# A nanobody against a DUF3006 domain, substitution by substitution

Let's begin with the surface our nanobody covers. The target, a DUF3006 domain-containing protein from Eubacteriales, presents strands rich in acidic side chains next to a helical stretch with exposed hydrophobic ones.

The target sequence: MKQRAIVDRFEGEFIILECDDGKYIKINRANAPAMVGEGMVVWYEDDRILSIDEAETARQEYDLQKRFERLLGRRNLM

The starting nanobody: QVQLVESGGGLVQPGGSLRLSCVDSRSFLRRNAVNWYRQAPGKERELVAALISRGNDLYADSVKGRFTISRDNAKNTVYLQMRDLKPEDTAVYYCNLFSRRSGEELPWGQGTQVTVSS

Computed backbone of the complex, before any changes:
Amino acid sequence: MKQRAIVDRFEGEFIILECDDGKYIKINRANAPAMVGEGMVVWYEDDRILSIDEAETARQEYDLQKRFERLLGRRNLM
Amino acid sequence: QVQLVESGGGLVQPGGSLRLSCVDSRSFLRRNAVNWYRQAPGKERELVAALISRGNDLYADSVKGRFTISRDNAKNTVYLQMRDLKPEDTAVYYCNLFSRRSGEELPWGQGTQVTVSS
Repeated sequence: MKQRAIVDRFEGEFIILECDDGKYIKINRANAPAMVGEGMVVWYEDDRILSIDEAETARQEYDLQKRFERLLGRRNLM
Repeated sequence: QVQLVESGGGLVQPGGSLRLSCVDSRSFLRRNAVNWYRQAPGKERELVAALISRGNDLYADSVKGRFTISRDNAKNTVYLQMRDLKPEDTAVYYCNLFSRRSGEELPWGQGTQVTVSS
């Protein structure tokens, strides 16, 4: 059953994922889409990253950007 | 448990440059959004820069074009490169983390003093 994780970092040939429970998993870069990058939300199963969850990745980044825009005192009320 | 250590401050003349560093003793910097604040005497702490993800960085208008935030994940270090410094940039600078998972701000460090004086 596929599970969601966040790409934590790259270590040599390996991609390190942080799972929702806080545990870390290593996946070989050969078993992942080429476009996988740090901070991306991904779906994985077994020893393979199946896909990037682009919508959830964008949503998390938007929420953070919105928060920091407010902290900067910006008049953009989005 | 998370402890951030800021360094790289000092006394510099107007127009000068400094690079501040923020080191996370527990390696939490890799997945959290990182930000820099500053606090001048008698003023409120204000956000200066934020790094949300690679290529997604934000700046206060007063420092845009002069300051650059960056990250070196291999060293668990975040930098604030400051150029064309002005007396108005004089403050104690703090780095801080915003946890993507919990939504909490993490504990503040002691900061590093930047003084811009002719």

Numbering runs sequentially along each chain, not by an antibody scheme. Every structure and effect here is a model's prediction, plausible but untested by experiment. Substitutions are always in the binder, and we compare each design with the best so far, which I call the reference.

## Ile52 to Phe and Glu105 to Arg

After Ile52 to Phe and Glu105 to Arg, the binder is predicted to lose affinity relative to the reference. In CDR2, Ile52 rests against the target's Glu61, Leu64, Gln65 and Phe68; in CDR3, Glu105 pairs with target Arg67. Crowding or charge repulsion could be responsible, but the model cannot place this design reliably. We keep the starting sequence.

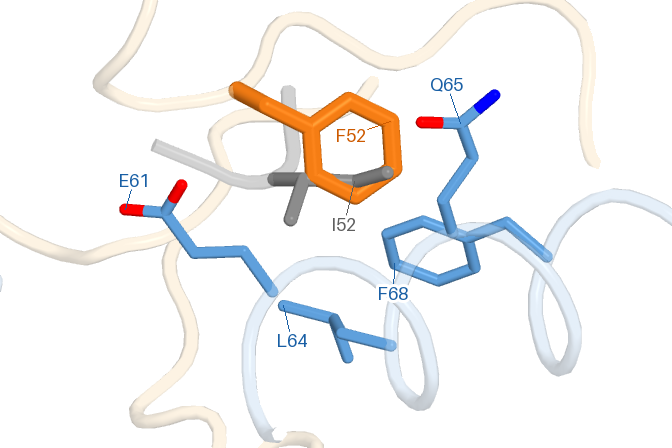
Ile52 to Phe, old side chain in gray and new in orange, with target Glu61, Leu64, Gln65 and Phe68 in blue. These views use one predicted model apiece and draw its polar contacts as dashes; the text goes by what most predictions agree on, which may be fewer bonds.

## Arg100 to Lys and Gly103 to Met

Arg100 to Lys with Gly103 to Met leaves predicted binding about unchanged. In CDR3, Arg100 leans on target Leu64 and the Gly103 backbone hydrogen-bonds to target Arg67. Neither replacement holds a contact, so those interactions seem dispensable at this stage. The reference stays.

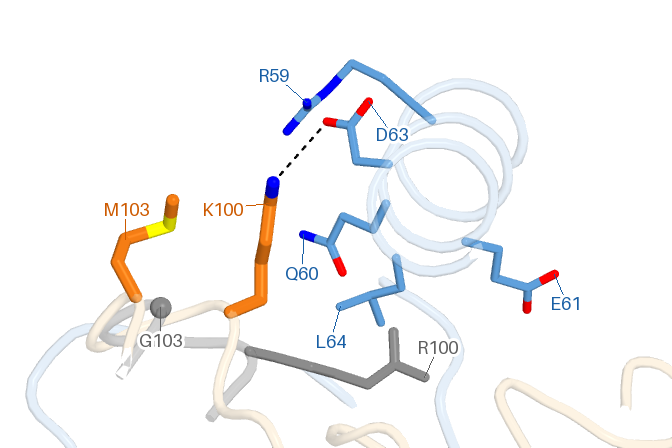
Arg100 to Lys and Gly103 to Met, with target Gln60, Glu61 and Leu64.

## Arg30 to Thr and Arg54 to Tyr

Within the binding loops, Arg30 to Thr and Arg54 to Tyr have a roughly neutral influence on modelled binding. CDR1's Arg30 forms a salt bridge with target Asp8 but lies against the like-charged Arg9. Threonine gives up both attraction and repulsion, which may cancel. Position 54 stays out of contact, and we keep neither substitution.

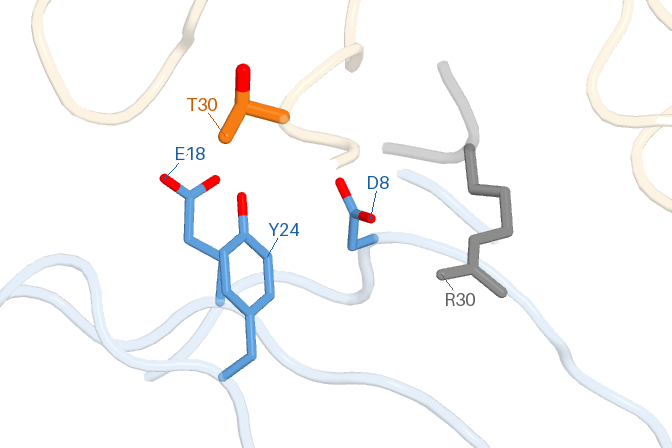
Arg30 to Thr near target Asp8, Glu18 and Tyr24, with the old binder overlaid on the new pose.

## Leu29 to Ser and Arg31 to Ser

Predicted binding after Leu29 to Ser and Arg31 to Ser: improved, tentatively. Leu29 has no lasting partner, whereas Ser29 hydrogen-bonds to target Asp8. Ser31 trades arginine's salt bridge with target Glu18 for hydrogen bonds to Asp8 and Glu18, and packs against Ile6.

Notice that the binder's backbone at 30 and 31 now bonds to Asp8 too, while Arg100 reaches the target's Ile6 and Gly39. Small hydroxyl side chains probably let CDR1 settle close to the strand. This becomes our reference.

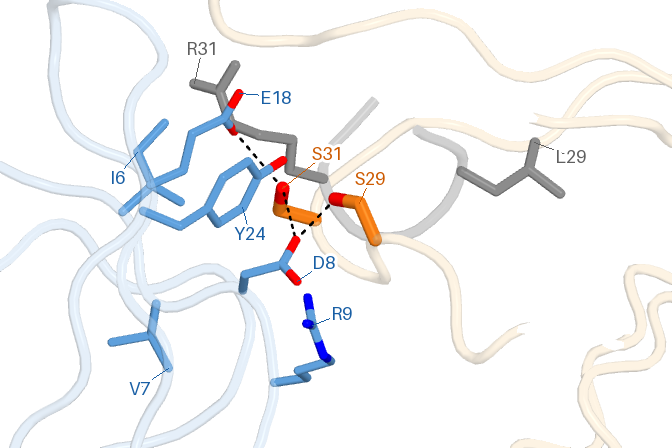
Leu29 to Ser and Arg31 to Ser, with target Ile6, Asp8 and Glu18.

## Ser31 to Arg and Ala50 to Phe

Ser31 to Arg with Ala50 to Phe appears, in the model, to impair binding. Arg31 recovers its salt bridge with target Glu18 but abandons Asp8. In CDR2, Phe50 adds target Gln65 and Leu72 to alanine's contact with Phe68, yet the binder's Ile52 and Leu58 come away from that target ring. Either substitution could be costly, and we drop both.

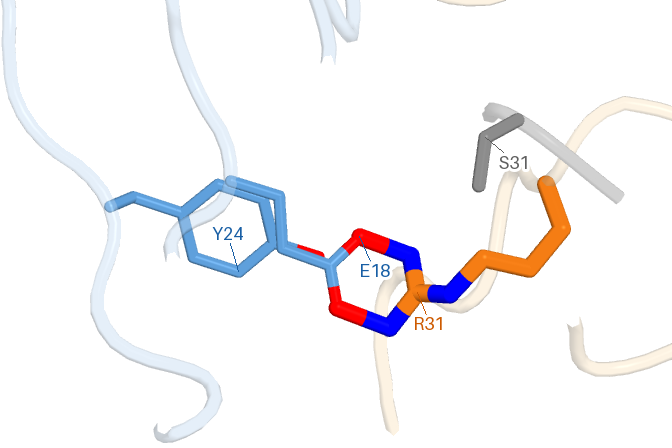
Ser31 to Arg near target Glu18 and Tyr24, with the old binder overlaid on the new pose.

## Ser99 to Asn and Arg100 to Gly

With Ser99 to Asn and Arg100 to Gly, we expect lower affinity than the reference. Asn99 gains a hydrogen bond to target Glu18, but the binder's Ser31 and Arg101 lose that partner. Glycine cannot replace Arg100's packing on target Ile6 and Leu64 or its hydrogen bonds to Gly39 and Gln60. That long side chain may matter more now that it reaches further, so the reference stands.

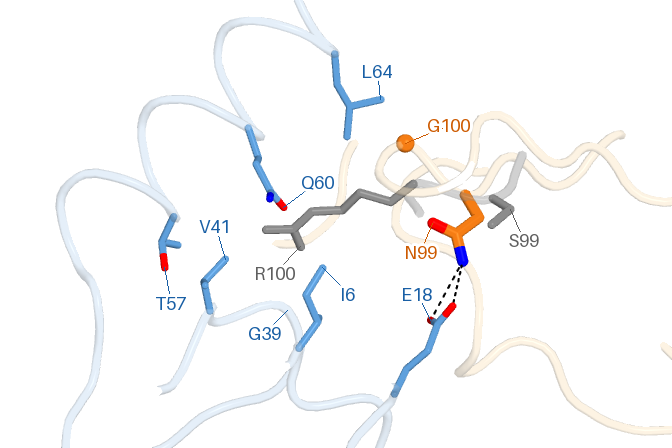
Ser99 to Asn and Arg100 to Gly, with target Ile6, Glu18, Gly39, Gln60 and Leu64.

## Ser31 to Tyr and Tyr59 to Glu

Ser31 to Tyr with Tyr59 to Glu weakens computed binding. Tyr31 keeps none of serine's contacts, and Ser29 also lets go of target Asp8. Position 59, in CDR2, only grazes target Leu72 either way, so I suspect the bulky ring in CDR1. Neither is carried forward.

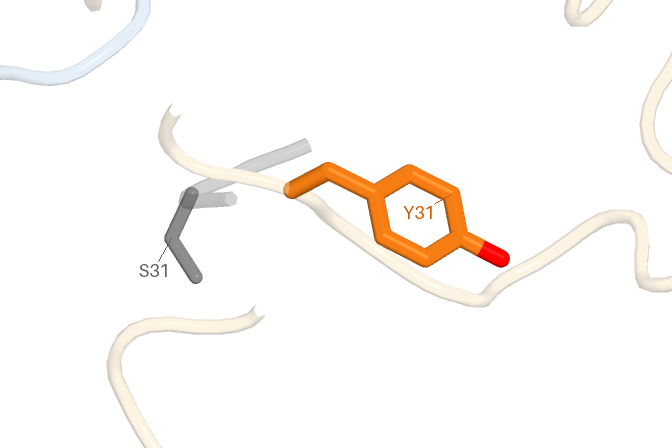
Ser31 to Tyr, with the old binder overlaid on the new pose and no target residue near enough to draw.

## Asp57 to Ile and Phe98 to Tyr

Asp57 to Ile in CDR2 and Phe98 to Tyr in CDR3 together favor binding in the prediction. Position 57 has no stable contact before or after, and Tyr98 meets the same target residues as phenylalanine: Leu64, Arg67 and Phe68. Elsewhere, the binder's Asn32 takes over from Ser31 in bonding to target Glu18, and Leu58 reaches target Glu69. The contacts don't tell us which substitution helps, and both enter the new reference.

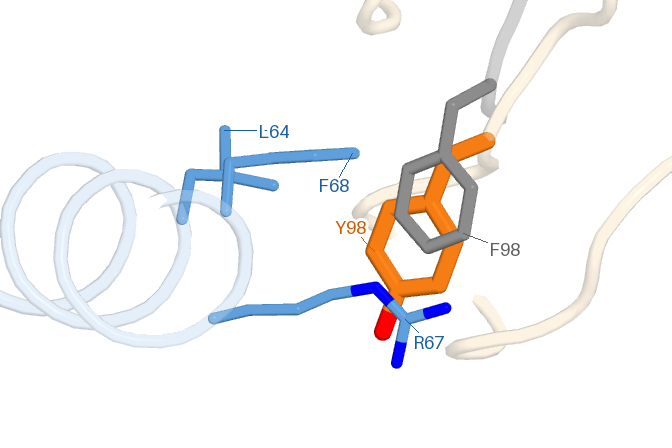
Phe98 to Tyr, with target Leu64, Arg67 and Phe68.

## Tyr98 to Trp

Modelled binding after Tyr98 to Trp: reduced, tentatively. Tryptophan keeps the same neighbors, but the binder's Asn32 loses target Glu18, and Arg100 leaves target Gly39 and Gln60. New polar contacts with target Glu61 apparently don't compensate. The larger ring may shift the loops, so we stay with tyrosine.

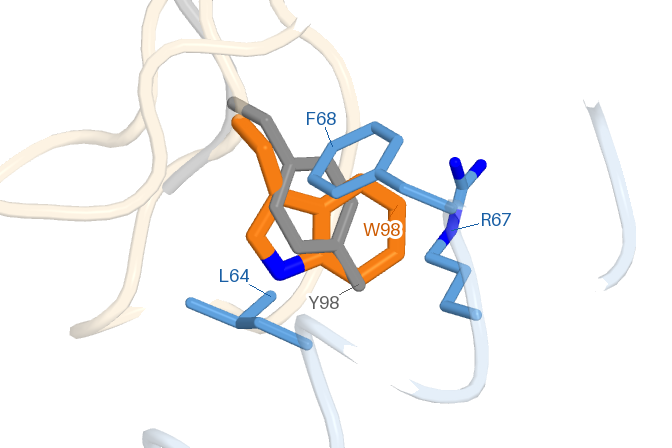
Tyr98 to Trp, with target Leu64, Arg67 and Phe68.

## Ala50 to Trp

Ala50 to Trp appears to impair predicted binding severely. For all its bulk, tryptophan packs only on target Phe68, as alanine does. Over in CDR1, Arg30 loses a salt bridge with target Glu38 and approaches the like-charged Arg9, while Asn32 yields Glu18 to Ser31. I infer that the ring disturbs how the whole binder sits. Alanine stays.

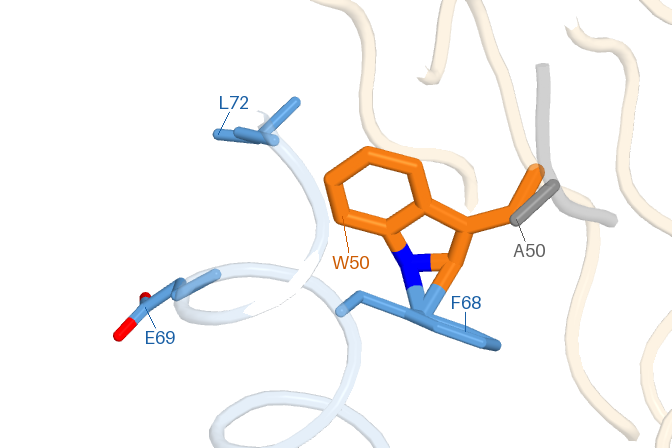
Ala50 to Trp, with target Phe68, Glu69 and Leu72.

## Ala50 to Ile

After Ala50 to Ile, the binder's expected affinity is on a par with the reference. Isoleucine touches target Leu72 as well as Phe68, and the binder gains a salt bridge from Arg54 to target Glu61 while losing Glu105's to Arg67. There seems to be room for an aliphatic side chain, but no net reward, so we keep alanine.

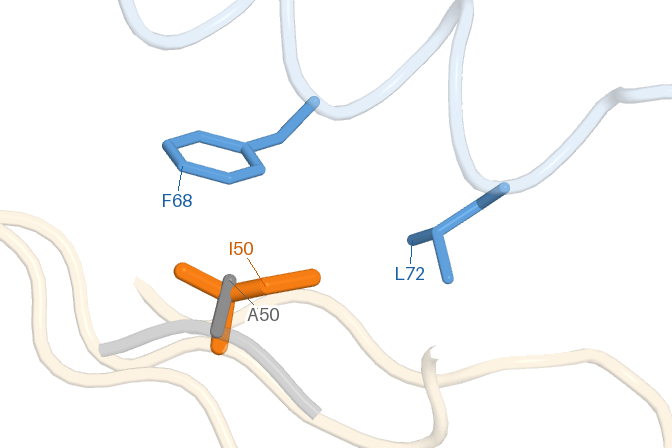
Ala50 to Ile, with target Phe68 and Leu72.

## Ala33 to Pro

Ala33 to Pro strengthens predicted binding. Alanine touches target Phe68; proline covers Leu64 too, and the binder's Arg100 gains a salt bridge with target Glu61. Proline's compact nonpolar ring suits this hydrophobic patch and may also stiffen CDR1 in a useful shape. We take this as the reference.

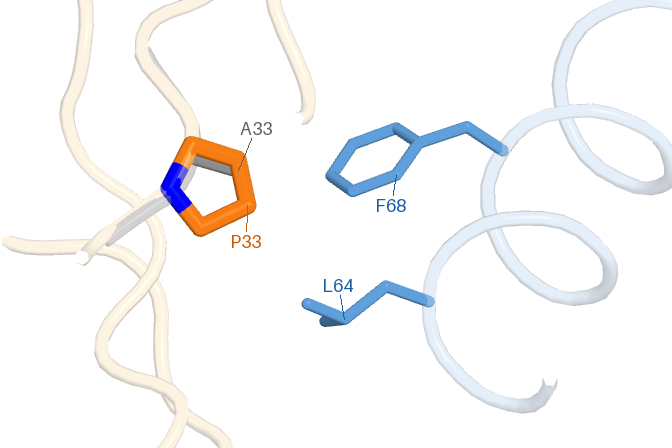
Ala33 to Pro, with target Leu64 and Phe68.

## Ser29 to Gly

Within CDR1, Ser29 to Gly disfavors binding in the model. Without the hydroxyl, the hydrogen bond to target Asp8 disappears, and neighboring Ser31 stops packing on that residue. This lone substitution supports a role for Ser29's side chain, though glycine's flexibility may also cost something. We retain serine.

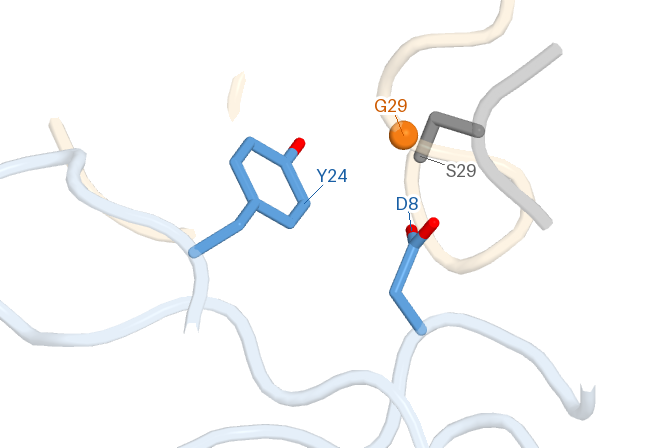
Ser29 to Gly, with target Asp8 and Tyr24.

## Ser29 to Arg and Arg100 to Val

Computed binding after Ser29 to Arg and Arg100 to Val: reduced, tentatively. You might expect Arg29 to pair with target Asp8, but only its backbone bonds there. Val100 keeps the packing on target Ile6 and Leu64, yet cannot hydrogen-bond to Gln60 or pair with Glu61. Both positions give up polar side-chain contacts, a plausible cost, and the reference holds.

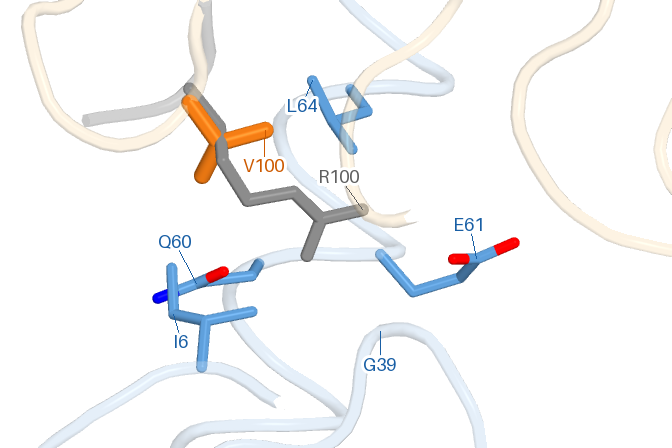
Arg100 to Val, with target Ile6, Gln60, Glu61 and Leu64.

## Ser31 to Thr and Gly55 to Ser

Ser31 to Thr with Gly55 to Ser appears to impair modelled binding sharply. Threonine preserves the hydrogen bonds to target Asp8 and adds packing on Glu38 and Gly39. Position 55 stays off the target, and Arg100 loses its salt bridge with target Glu61. These contacts don't explain so large a drop; the extra methyl may crowd the site, or CDR2 may need glycine's flexibility. We keep neither.

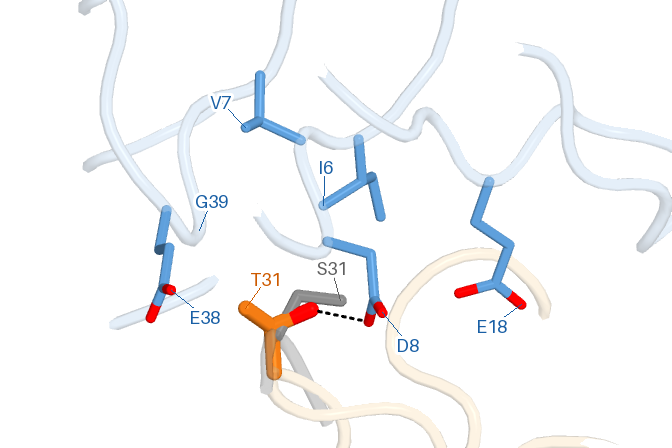
Ser31 to Thr, with target Asp8, Glu38 and Gly39.

## Ile52 to Val

After Ile52 to Val, predicted affinity about matches the reference. The shorter side chain releases target Gln65 but still covers Leu64 and Phe68, probably the contacts that count. Arg100's salt bridge with target Glu61 also goes, so it seems inessential. Isoleucine remains.

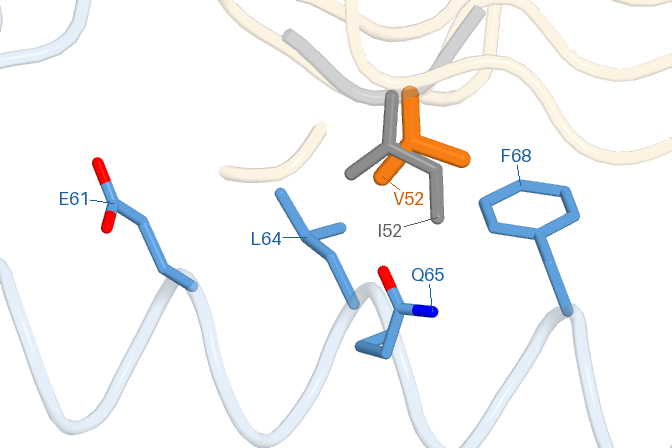
Ile52 to Val, with target Leu64, Gln65 and Phe68.

## Ser31 to Leu and Ser99 to Gly

Ser31 to Leu with Ser99 to Gly greatly weakens predicted binding. Leucine presses against target Ile6, Asp8 and Glu18 without serine's hydrogen bonds, and the binder's Asn32 loses its bond to Glu18. Covering carboxylates with a nonpolar group is probably expensive. Gly99, which gives up only a glancing contact, may also loosen CDR3. The reference is unchanged.

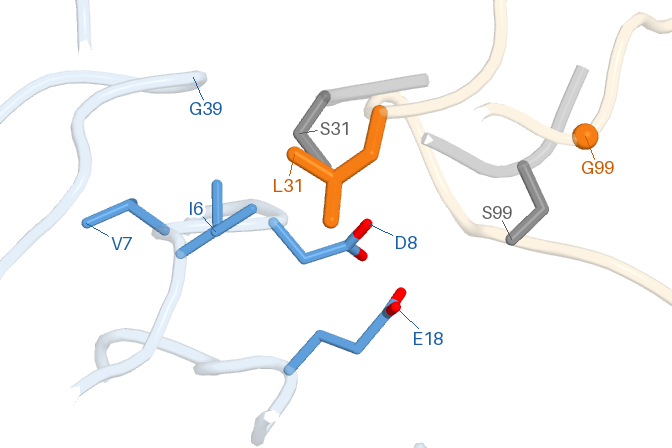
Ser31 to Leu and Ser99 to Gly, with target Ile6, Asp8 and Glu18.

## Ser27 to Tyr and Asn32 to Lys

Within CDR1, Ser27 to Tyr and Asn32 to Lys are computed to have a roughly neutral influence on binding. Tyr27 packs on target Arg9, which serine merely brushes. Lys32 replaces asparagine's hydrogen bond to target Glu18 with a salt bridge and also bonds to Tyr24. The cost of stripping water from the charges may offset these gains, and we adopt neither.

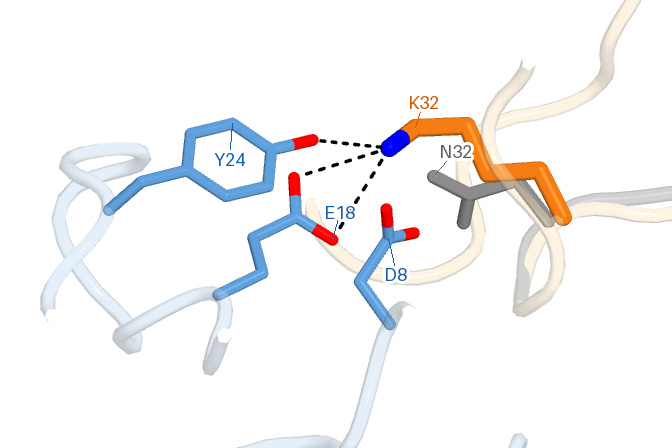
Asn32 to Lys, with target Asp8, Glu18 and Tyr24.

## What this target wants from a binder

Our best design carries Leu29 to Ser, Arg31 to Ser, Ala33 to Pro, Asp57 to Ile and Phe98 to Tyr. It is predicted to bind far better than the start, with a confidently modelled interface.

Its sequence: QVQLVESGGGLVQPGGSLRLSCVDSRSFSRSNPVNWYRQAPGKERELVAALISRGNILYADSVKGRFTISRDNAKNTVYLQMRDLKPEDTAVYYCNLYSRRSGEELPWGQGTQVTVSS

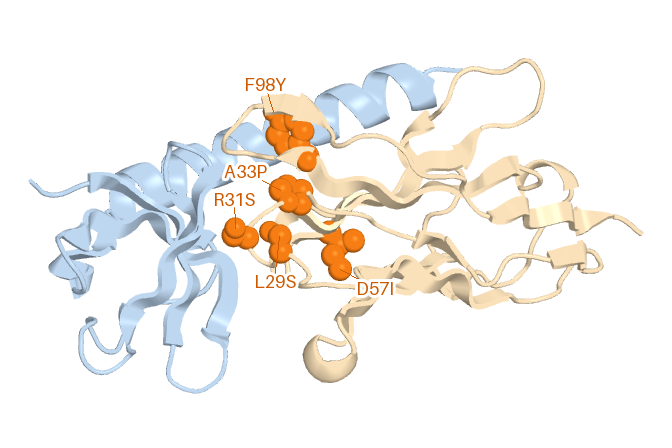
The whole final complex, target in pale blue and binder in pale orange, with side chains that differ from the start as orange spheres.

On the target's acidic strands, the predictions favor small hydrogen-bond donors. The binder's Ser29, Ser31 and nearby backbone gather around Asp8. Target Glu18 takes Arg101 and a polar partner at binder position 32, where asparagine and lysine both seem to serve. Arg100 links target Ile6 to the helix, apparently using both its long nonpolar stem and its polar tip.

Around the target's Leu64, Phe68 and Leu72, the predictions favor hydrophobic side chains of measured size: proline at binder position 33, alanine or isoleucine at 50, isoleucine or valine at 52, and tyrosine at 98, which arrives together with Ile57. The binder's Leu47 and Leu58 complete that patch.

They disfavor tryptophan at 50 or 98 and glycine at 29. Every design that replaces Ser31 also fares worse, though always with a second substitution present. Above all, extra bulk or a new salt bridge is no guarantee of better predicted binding, so check what the neighboring residues give up.